Designing a nanobody against UPF0235 protein CL721_02300

Our target is UPF0235 protein CL721_02300, from Chloroflexota: MASVSSENFTLKVRVQPRASRNQVDGFEEGVIRLRTTASPTNGQANDGVIALLSDVLGISKSRLTIVRGHSSKNKLVSVATLMEQEVRHRIKTWLEGT

Our starting nanobody has 116 residues: EVQLVESGGGLVQAGGSLRLSCAASGSVDSDNWMGWYRQAPGKQRVVVASISSKGTITLSNSVKGRFTISRDNAKNTVYLQMNSLKPEDTAVYYCWLKDSSKRKYWGQGTQVTVSS

A model of the two together, with the target as the first chain:
């Protein structure tokens, strides 16, 4: 067996807090912009980010890990099992269909 | 200028099934998205599923494997087949349409109640 790569793609996330609902606002220059109902310094916002990305990318939450920015509006999220091109495609499709 | 009429909601026991329908009338262009959001008591309205006129689908992971979205373009009608229903699926389900100009239209909502 041959491993092509074991490295996960890292997705840049910008979170707008205290919105009326969780949603994807846009995707530009490799940064997905999200809205969340929670406070930006609250760990609950991170659960909402992961849940939303799980829907957008069509993968389980266990394949998504915040690796930087747990208390920041700017987060880095590790994405297992999907290559960058597929991640970009799924984000764009979600934006079109919501 | 677009009107959406939902049907098929109701009360069902856990494990049961329902099929929602939503017909669009008025000035419906041929390049659109139709779909469903839901809003549970005390919660925000969230995406359930959507389908484009070309058959591209979005689907919330919470309903994957249990809900199926389809459409009949000739009737401008979208369907949501909901199987293996759980109490967590209890919500008002809203049909929506997004036209080629990105304008969104919403139905009045239909109640789905899943008892345990």

Residues are numbered sequentially along each chain, with no antibody scheme. None of these binders has been made or tested; every structure and binding effect is a prediction.

The site centers on the end of the target chain, where helical residues T93 to G97 lead into the terminal T98. The nanobody meets this stretch with all three CDRs and with framework V47. Its framework also reaches two other patches: N61 contacts target S54, D55, G58 and I59, and Q44 contacts target R21 and N22. Each candidate modifies the best design so far, which we call the working design.

Candidate 1. We begin in CDR2 with T58V and L59E. Binder T58 rests against target T93 and W94, while L59 only grazes target D55 and W94. Judged against the starting design, the pair confers improved predicted binding, and both changes enter the working design. The new residues touch the same partners. Valine swaps a hydroxyl for a methyl, which may suit the tryptophan surface, but this pair alone cannot tell us which change helps.

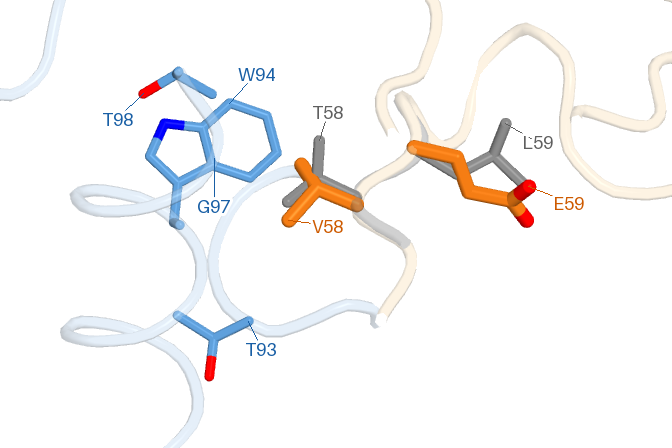
T58V and L59E near target T93, W94, G97 and T98, with old side chains gray, new ones orange and target residues blue. In every panel, a dashed line is a polar contact in that particular model; the text follows the consensus of the predictions, so the two can differ.

Candidate 2. Next come V58F and K104R. Binder V58 lies on target T93 and W94, and K104, in CDR3, hydrogen-bonds to the backbone of target T98. Versus the working design, this candidate is predicted to bind far worse. Both positions keep their partners and binder Y37 gains contact with target T98, but binder N61 loses its hydrogen bonds to target S54 and D55. Extra bulk at either position may disturb the fit.

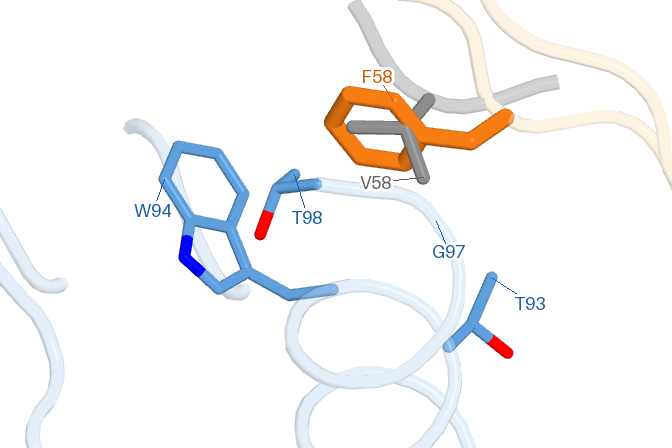
V58F beside target T93, W94, G97 and T98.

Candidate 3. V58T restores threonine against target T93 and W94, leaving binder E59 in place. Relative to the working design, predicted binding deteriorates. The packing partners stay the same, and binder K64 even gains a hydrogen bond to the backbone of target G58. This isolates a benefit from valine, probably because this surface favors a nonpolar group over a hydroxyl.

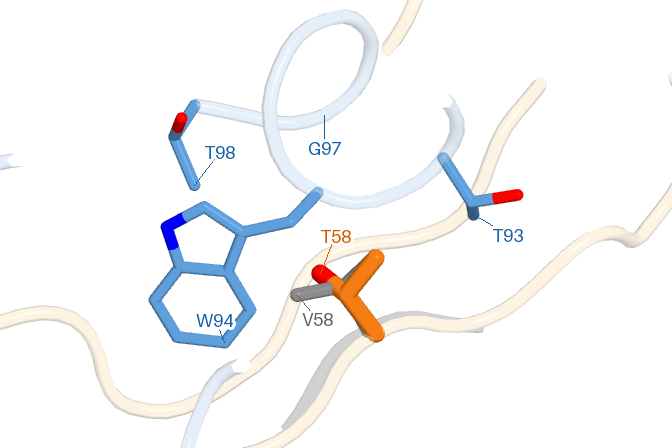
V58T beside target T93, W94, G97 and T98.

Candidate 4. K98L replaces the CDR3 lysine that hydrogen-bonds to the backbone of target L95 and E96. Judged against the working design, it confers greatly diminished predicted binding. The nanobody docks differently, with the leucine just brushing target W94. Backbone carbonyls at the end of a helix lack their usual partners, so a lysine amine likely satisfies them as leucine cannot.

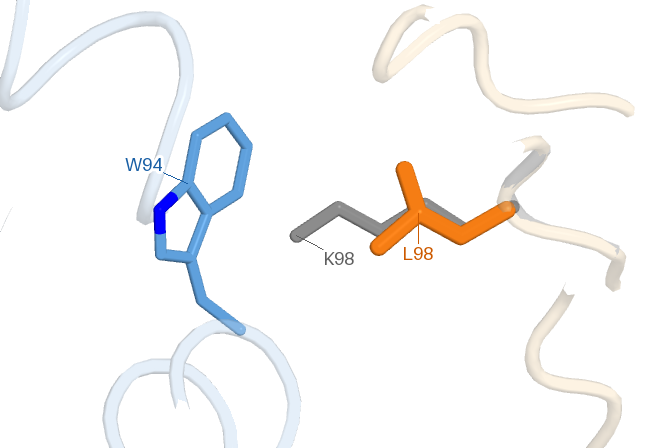
K98L with target W94.

Candidate 5. Here we combine W33H and E59I. Binder W33, in CDR1, packs against target E96 and G97 and hydrogen-bonds to the E96 backbone; E59 grazes target D55 and W94. Versus the working design, the pair is expected to bind worse. Both new residues preserve those contacts. Binder S60 and K64 gain hydrogen bonds to target D55 and G58, while N61 loses one to the target S54 backbone. Histidine's smaller ring may pack less fully, though either change could be responsible.

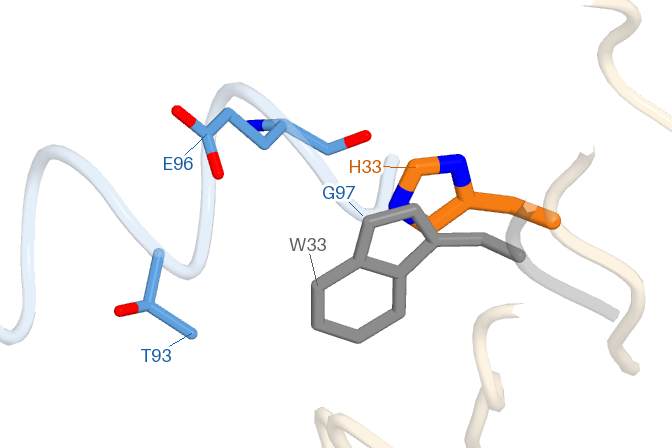
W33H beside target T93, E96 and G97.

Candidate 6. K104Q replaces the binder lysine that bonds to the backbone of target T98. Relative to the working design, computed binding deteriorates. The pose shifts, and the glutamine finds no lasting partner. A positive charge may be useful near the target's negatively charged chain end.

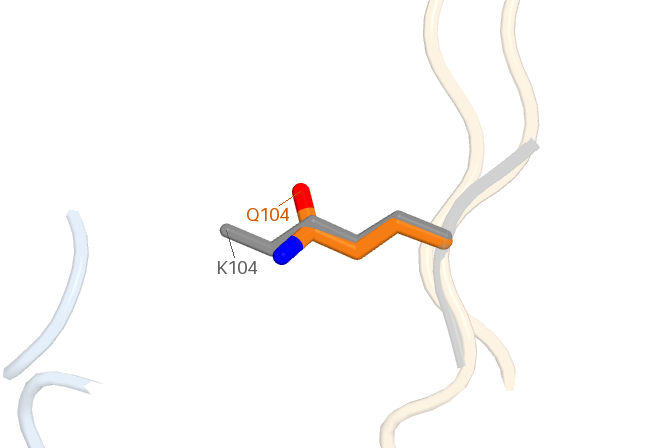
K104Q, with no target residue near enough to be drawn.

Candidate 7. W33Y puts a different aromatic ring where the binder's tryptophan covers target E96 and G97 and bonds to the E96 backbone. Judged against the working design, it confers sharply diminished predicted binding. No reliable docking arrangement emerges. Aromatic character alone seems insufficient: tyrosine lacks the ring NH that tryptophan and histidine can both offer.

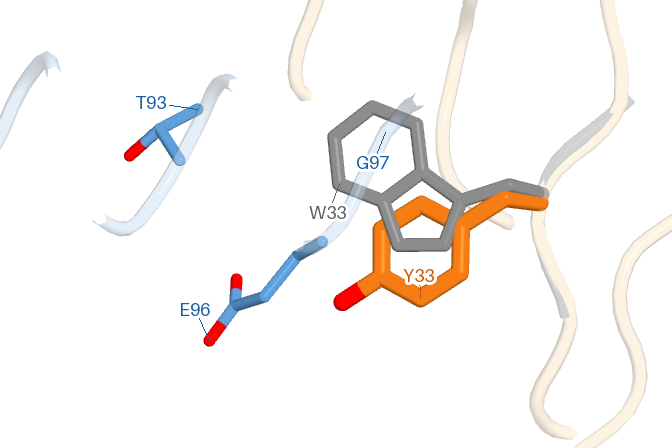
W33Y with target T93, E96 and G97.

Candidate 8. V58I adds one carbon to the binder side chain resting on target T93 and W94. Versus the working design, it is predicted to bind about equally well, and we keep valine. Isoleucine also reaches target G97, and binder S60 bonds to target D55, with no clear benefit. Both side chains are nonpolar and branch at the beta carbon, which may make them nearly interchangeable here.

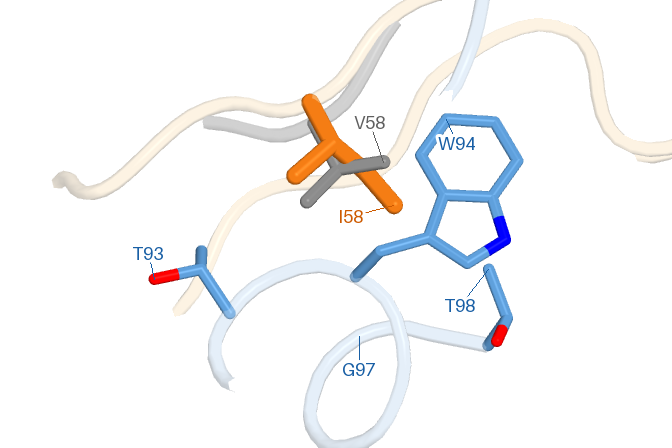
V58I beside target T93, W94, G97 and T98.

Candidate 9. S50A removes the CDR2 hydroxyl that hydrogen-bonds to the backbone of target G97. Relative to the working design, predicted binding deteriorates steeply. The complex cannot be modelled with confidence. Since only an oxygen is removed, that hydrogen bond probably helps anchor the helix end.

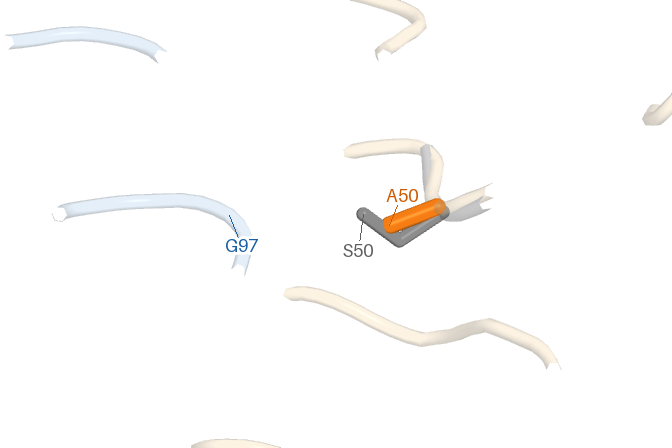
S50A with target G97.

Candidate 10. K98T puts a short polar residue in place of the binder lysine that reaches the backbone of target L95 and E96. Judged against the working design, it confers much weaker predicted binding. There is no dependable pose. Threonine can donate a hydrogen bond, but presumably lacks the necessary reach and charge.

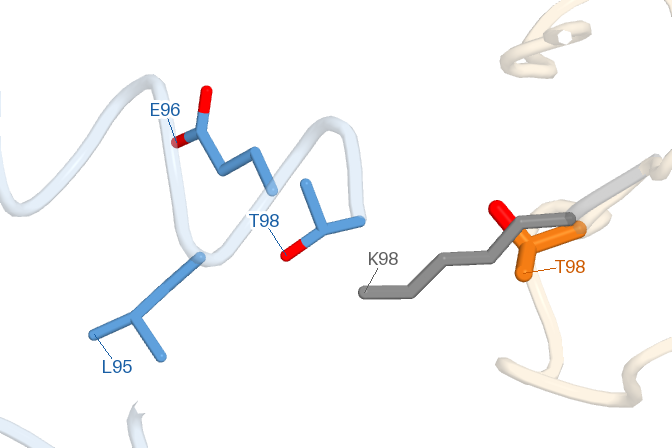
K98T with target L95, E96 and T98.

Candidate 11. K98G removes that same binder side chain, which bonds to target L95 and E96. Versus the working design, it is expected to bind far worse. The nanobody settles into another pose, with the glycine only skimming target T81. This suggests that leucine and threonine suffer from the missing lysine more than from their own shapes.

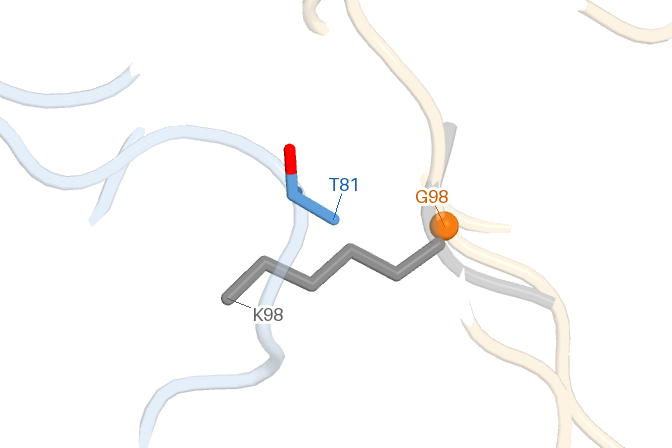
K98G with target T81.

Candidate 12. W96A trims away the CDR3 tryptophan that lies against target G97 and T98. Relative to the working design, predicted binding persists roughly unchanged, and we retain the tryptophan. Alanine makes no consistent contact, so the large ring apparently contributes little on balance. A residue can touch the target without carrying the interface.

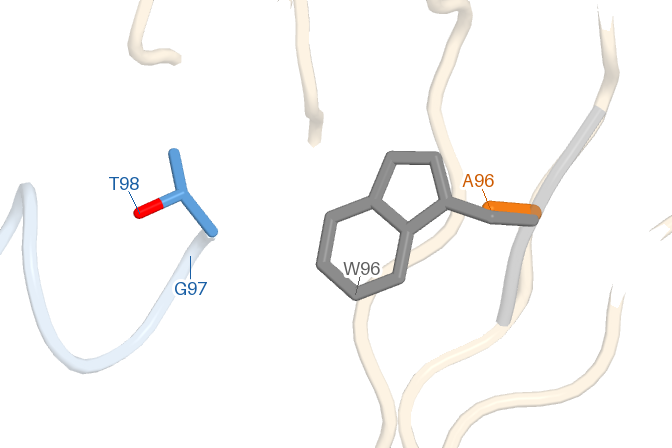
W96A beside target G97 and T98.

Candidate 13. S50T adds a methyl to the binder serine that bonds to the backbone of target G97. Judged against the working design, it confers improved predicted binding, and we carry it forward. The hydrogen bond survives, and the methyl may hold the hydroxyl in a favorable orientation. Binder K64 also gains a bond to the target G58 backbone, but that appears in candidates 3 and 5 too, so it is an incomplete explanation.

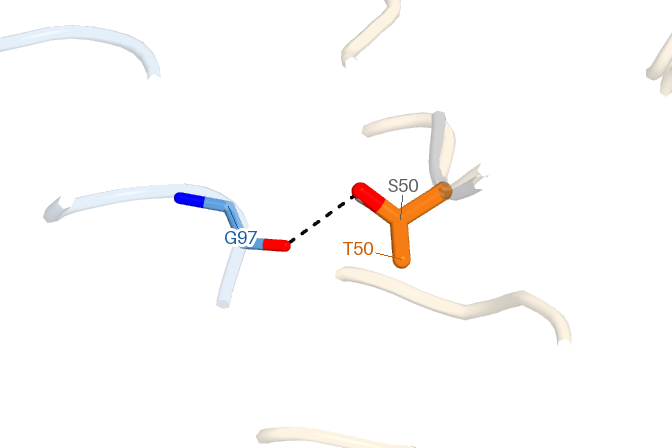
S50T beside target G97.

Candidate 14. W33Q and W96E replace two binder tryptophans, the first contacting target E96 and G97, the second target G97 and T98. Versus the working design, now containing T50, the pair is predicted to bind far worse. In an altered pose, Q33 bonds to the backbone of target D55 and the new glutamate has no stable contact. Losing W33 is a plausible cause, but so is adding negative charge near the target's chain end.

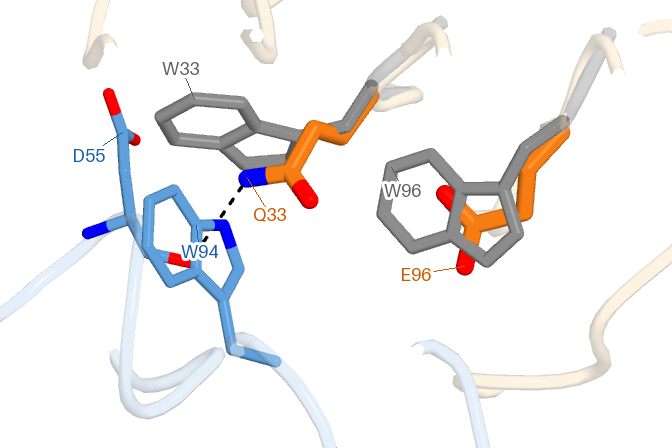
W33Q and W96E with target D55 and W94.

Candidate 15. Now we pair E59W with W96Q. Binder E59 lightly touches target D55 and W94, and binder W96 rests on target G97 and T98. Relative to the working design, computed binding deteriorates greatly. The nanobody repositions: W59 lies against target R21 and Q23, with backbone hydrogen bonds to target N22 and V24, while Q96 has no regular partner. The new tryptophan may favor a competing arrangement, though the two changes are not separated.

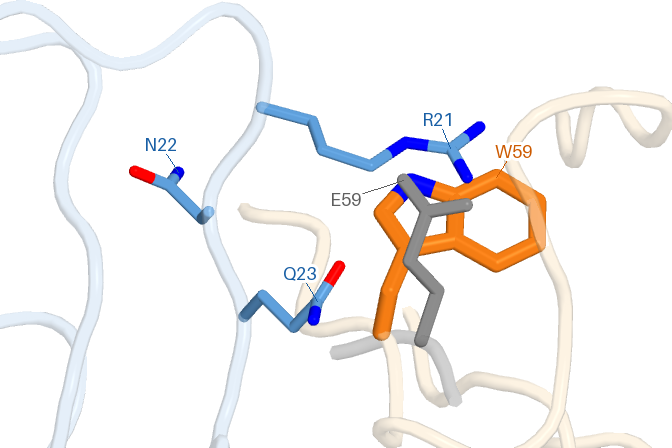
E59W with target R21, N22 and Q23.

Candidate 16. V58L comes with K104S. Binder V58 packs against target T93 and W94, while K104 now only brushes target T98. Judged against the working design, the pair confers greatly diminished predicted binding. No convincing pose is found. Leucine branches farther out than valine and serine gives up the charge; either could matter.

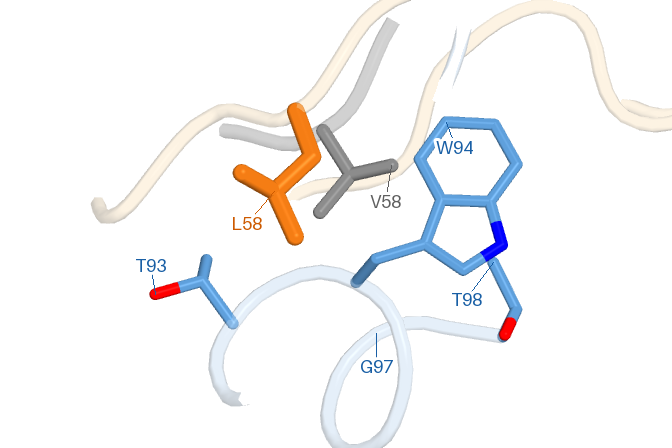
V58L with target T93, W94, G97 and T98.

Candidate 17. W33T puts a small side chain where the binder's tryptophan covers target E96 and G97 and bonds to the E96 backbone. Versus the working design, it is expected to bind far worse. Its placement on the target is uncertain. Threonine probably supplies neither the broad surface nor a donor with enough reach.

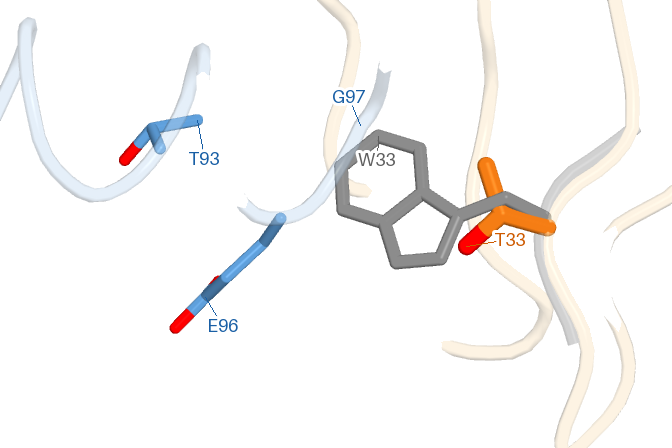
W33T with target T93, E96 and G97.

Candidate 18. T50D replaces the binder hydroxyl bonded to the backbone of target G97 with a carboxylate. Relative to the working design, predicted binding deteriorates sharply. No trustworthy complex results. Charged aspartate cannot donate a hydrogen bond to a carbonyl, and the negative end of the helix may repel it.

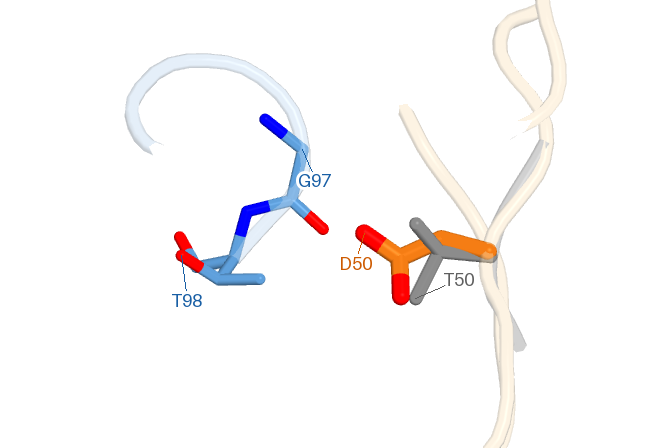
T50D with target G97 and T98.

Candidate 19. T56L accompanies K98T. Binder T56, in CDR2, grazes target T93, while binder K98 now bonds to the backbone of target L95, E96 and T98. Judged against the working design, the pair confers much weaker predicted binding. The docking is again unresolved. K98T does this alone in candidate 10, so we learn little about T56L.

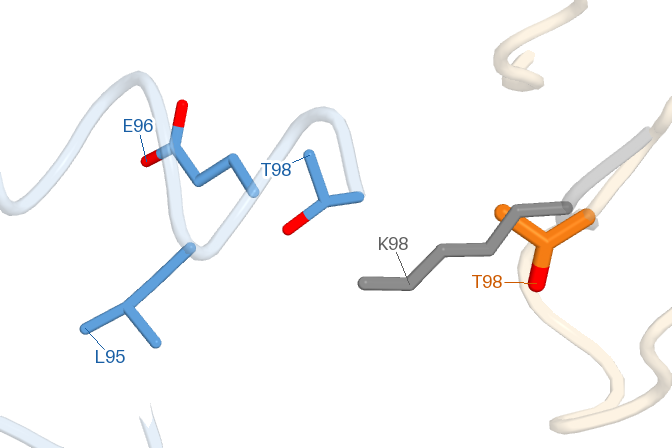
K98T with target L95, E96 and T98.

The best design overall is candidate 13, which carries S50T, T58V and L59E and is predicted to bind better than the start, with a confidently modelled interface: EVQLVESGGGLVQAGGSLRLSCAASGSVDSDNWMGWYRQAPGKQRVVVATISSKGTIVESNSVKGRFTISRDNAKNTVYLQMNSLKPEDTAVYYCWLKDSSKRKYWGQGTQVTVSS

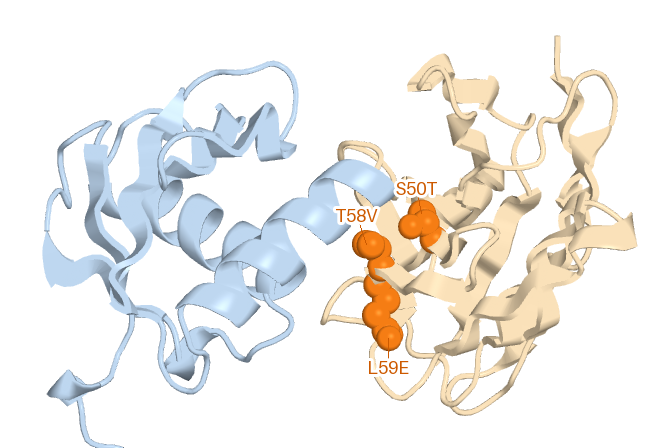
The final complex, with the target pale blue, the binder pale orange and side chains that differ from the start as orange spheres.

So what does this target want? The predictions favor a binder that caps the exposed backbone at the end of its last helix. That means a long, positive lysine at binder position 98, tryptophan at 33 for both packing and hydrogen bonding, and a small hydroxyl at 50, preferably threonine. Beside them, binder position 58 favors valine or isoleucine against target T93 and W94, and lysine is preferred to glutamine at 104.

Binder W96 can give way to alanine at little predicted cost, and the separate value of E59 remains unknown. Framework Q44, V47, S60, N61 and K64 also contact the target in the final model, but are never varied.

The predictions argue against replacing binder K98 or W33, and against alanine or aspartate at 50. Phenylalanine or leucine at 58 and tryptophan at 59 also deserve caution, although each appears only alongside another change.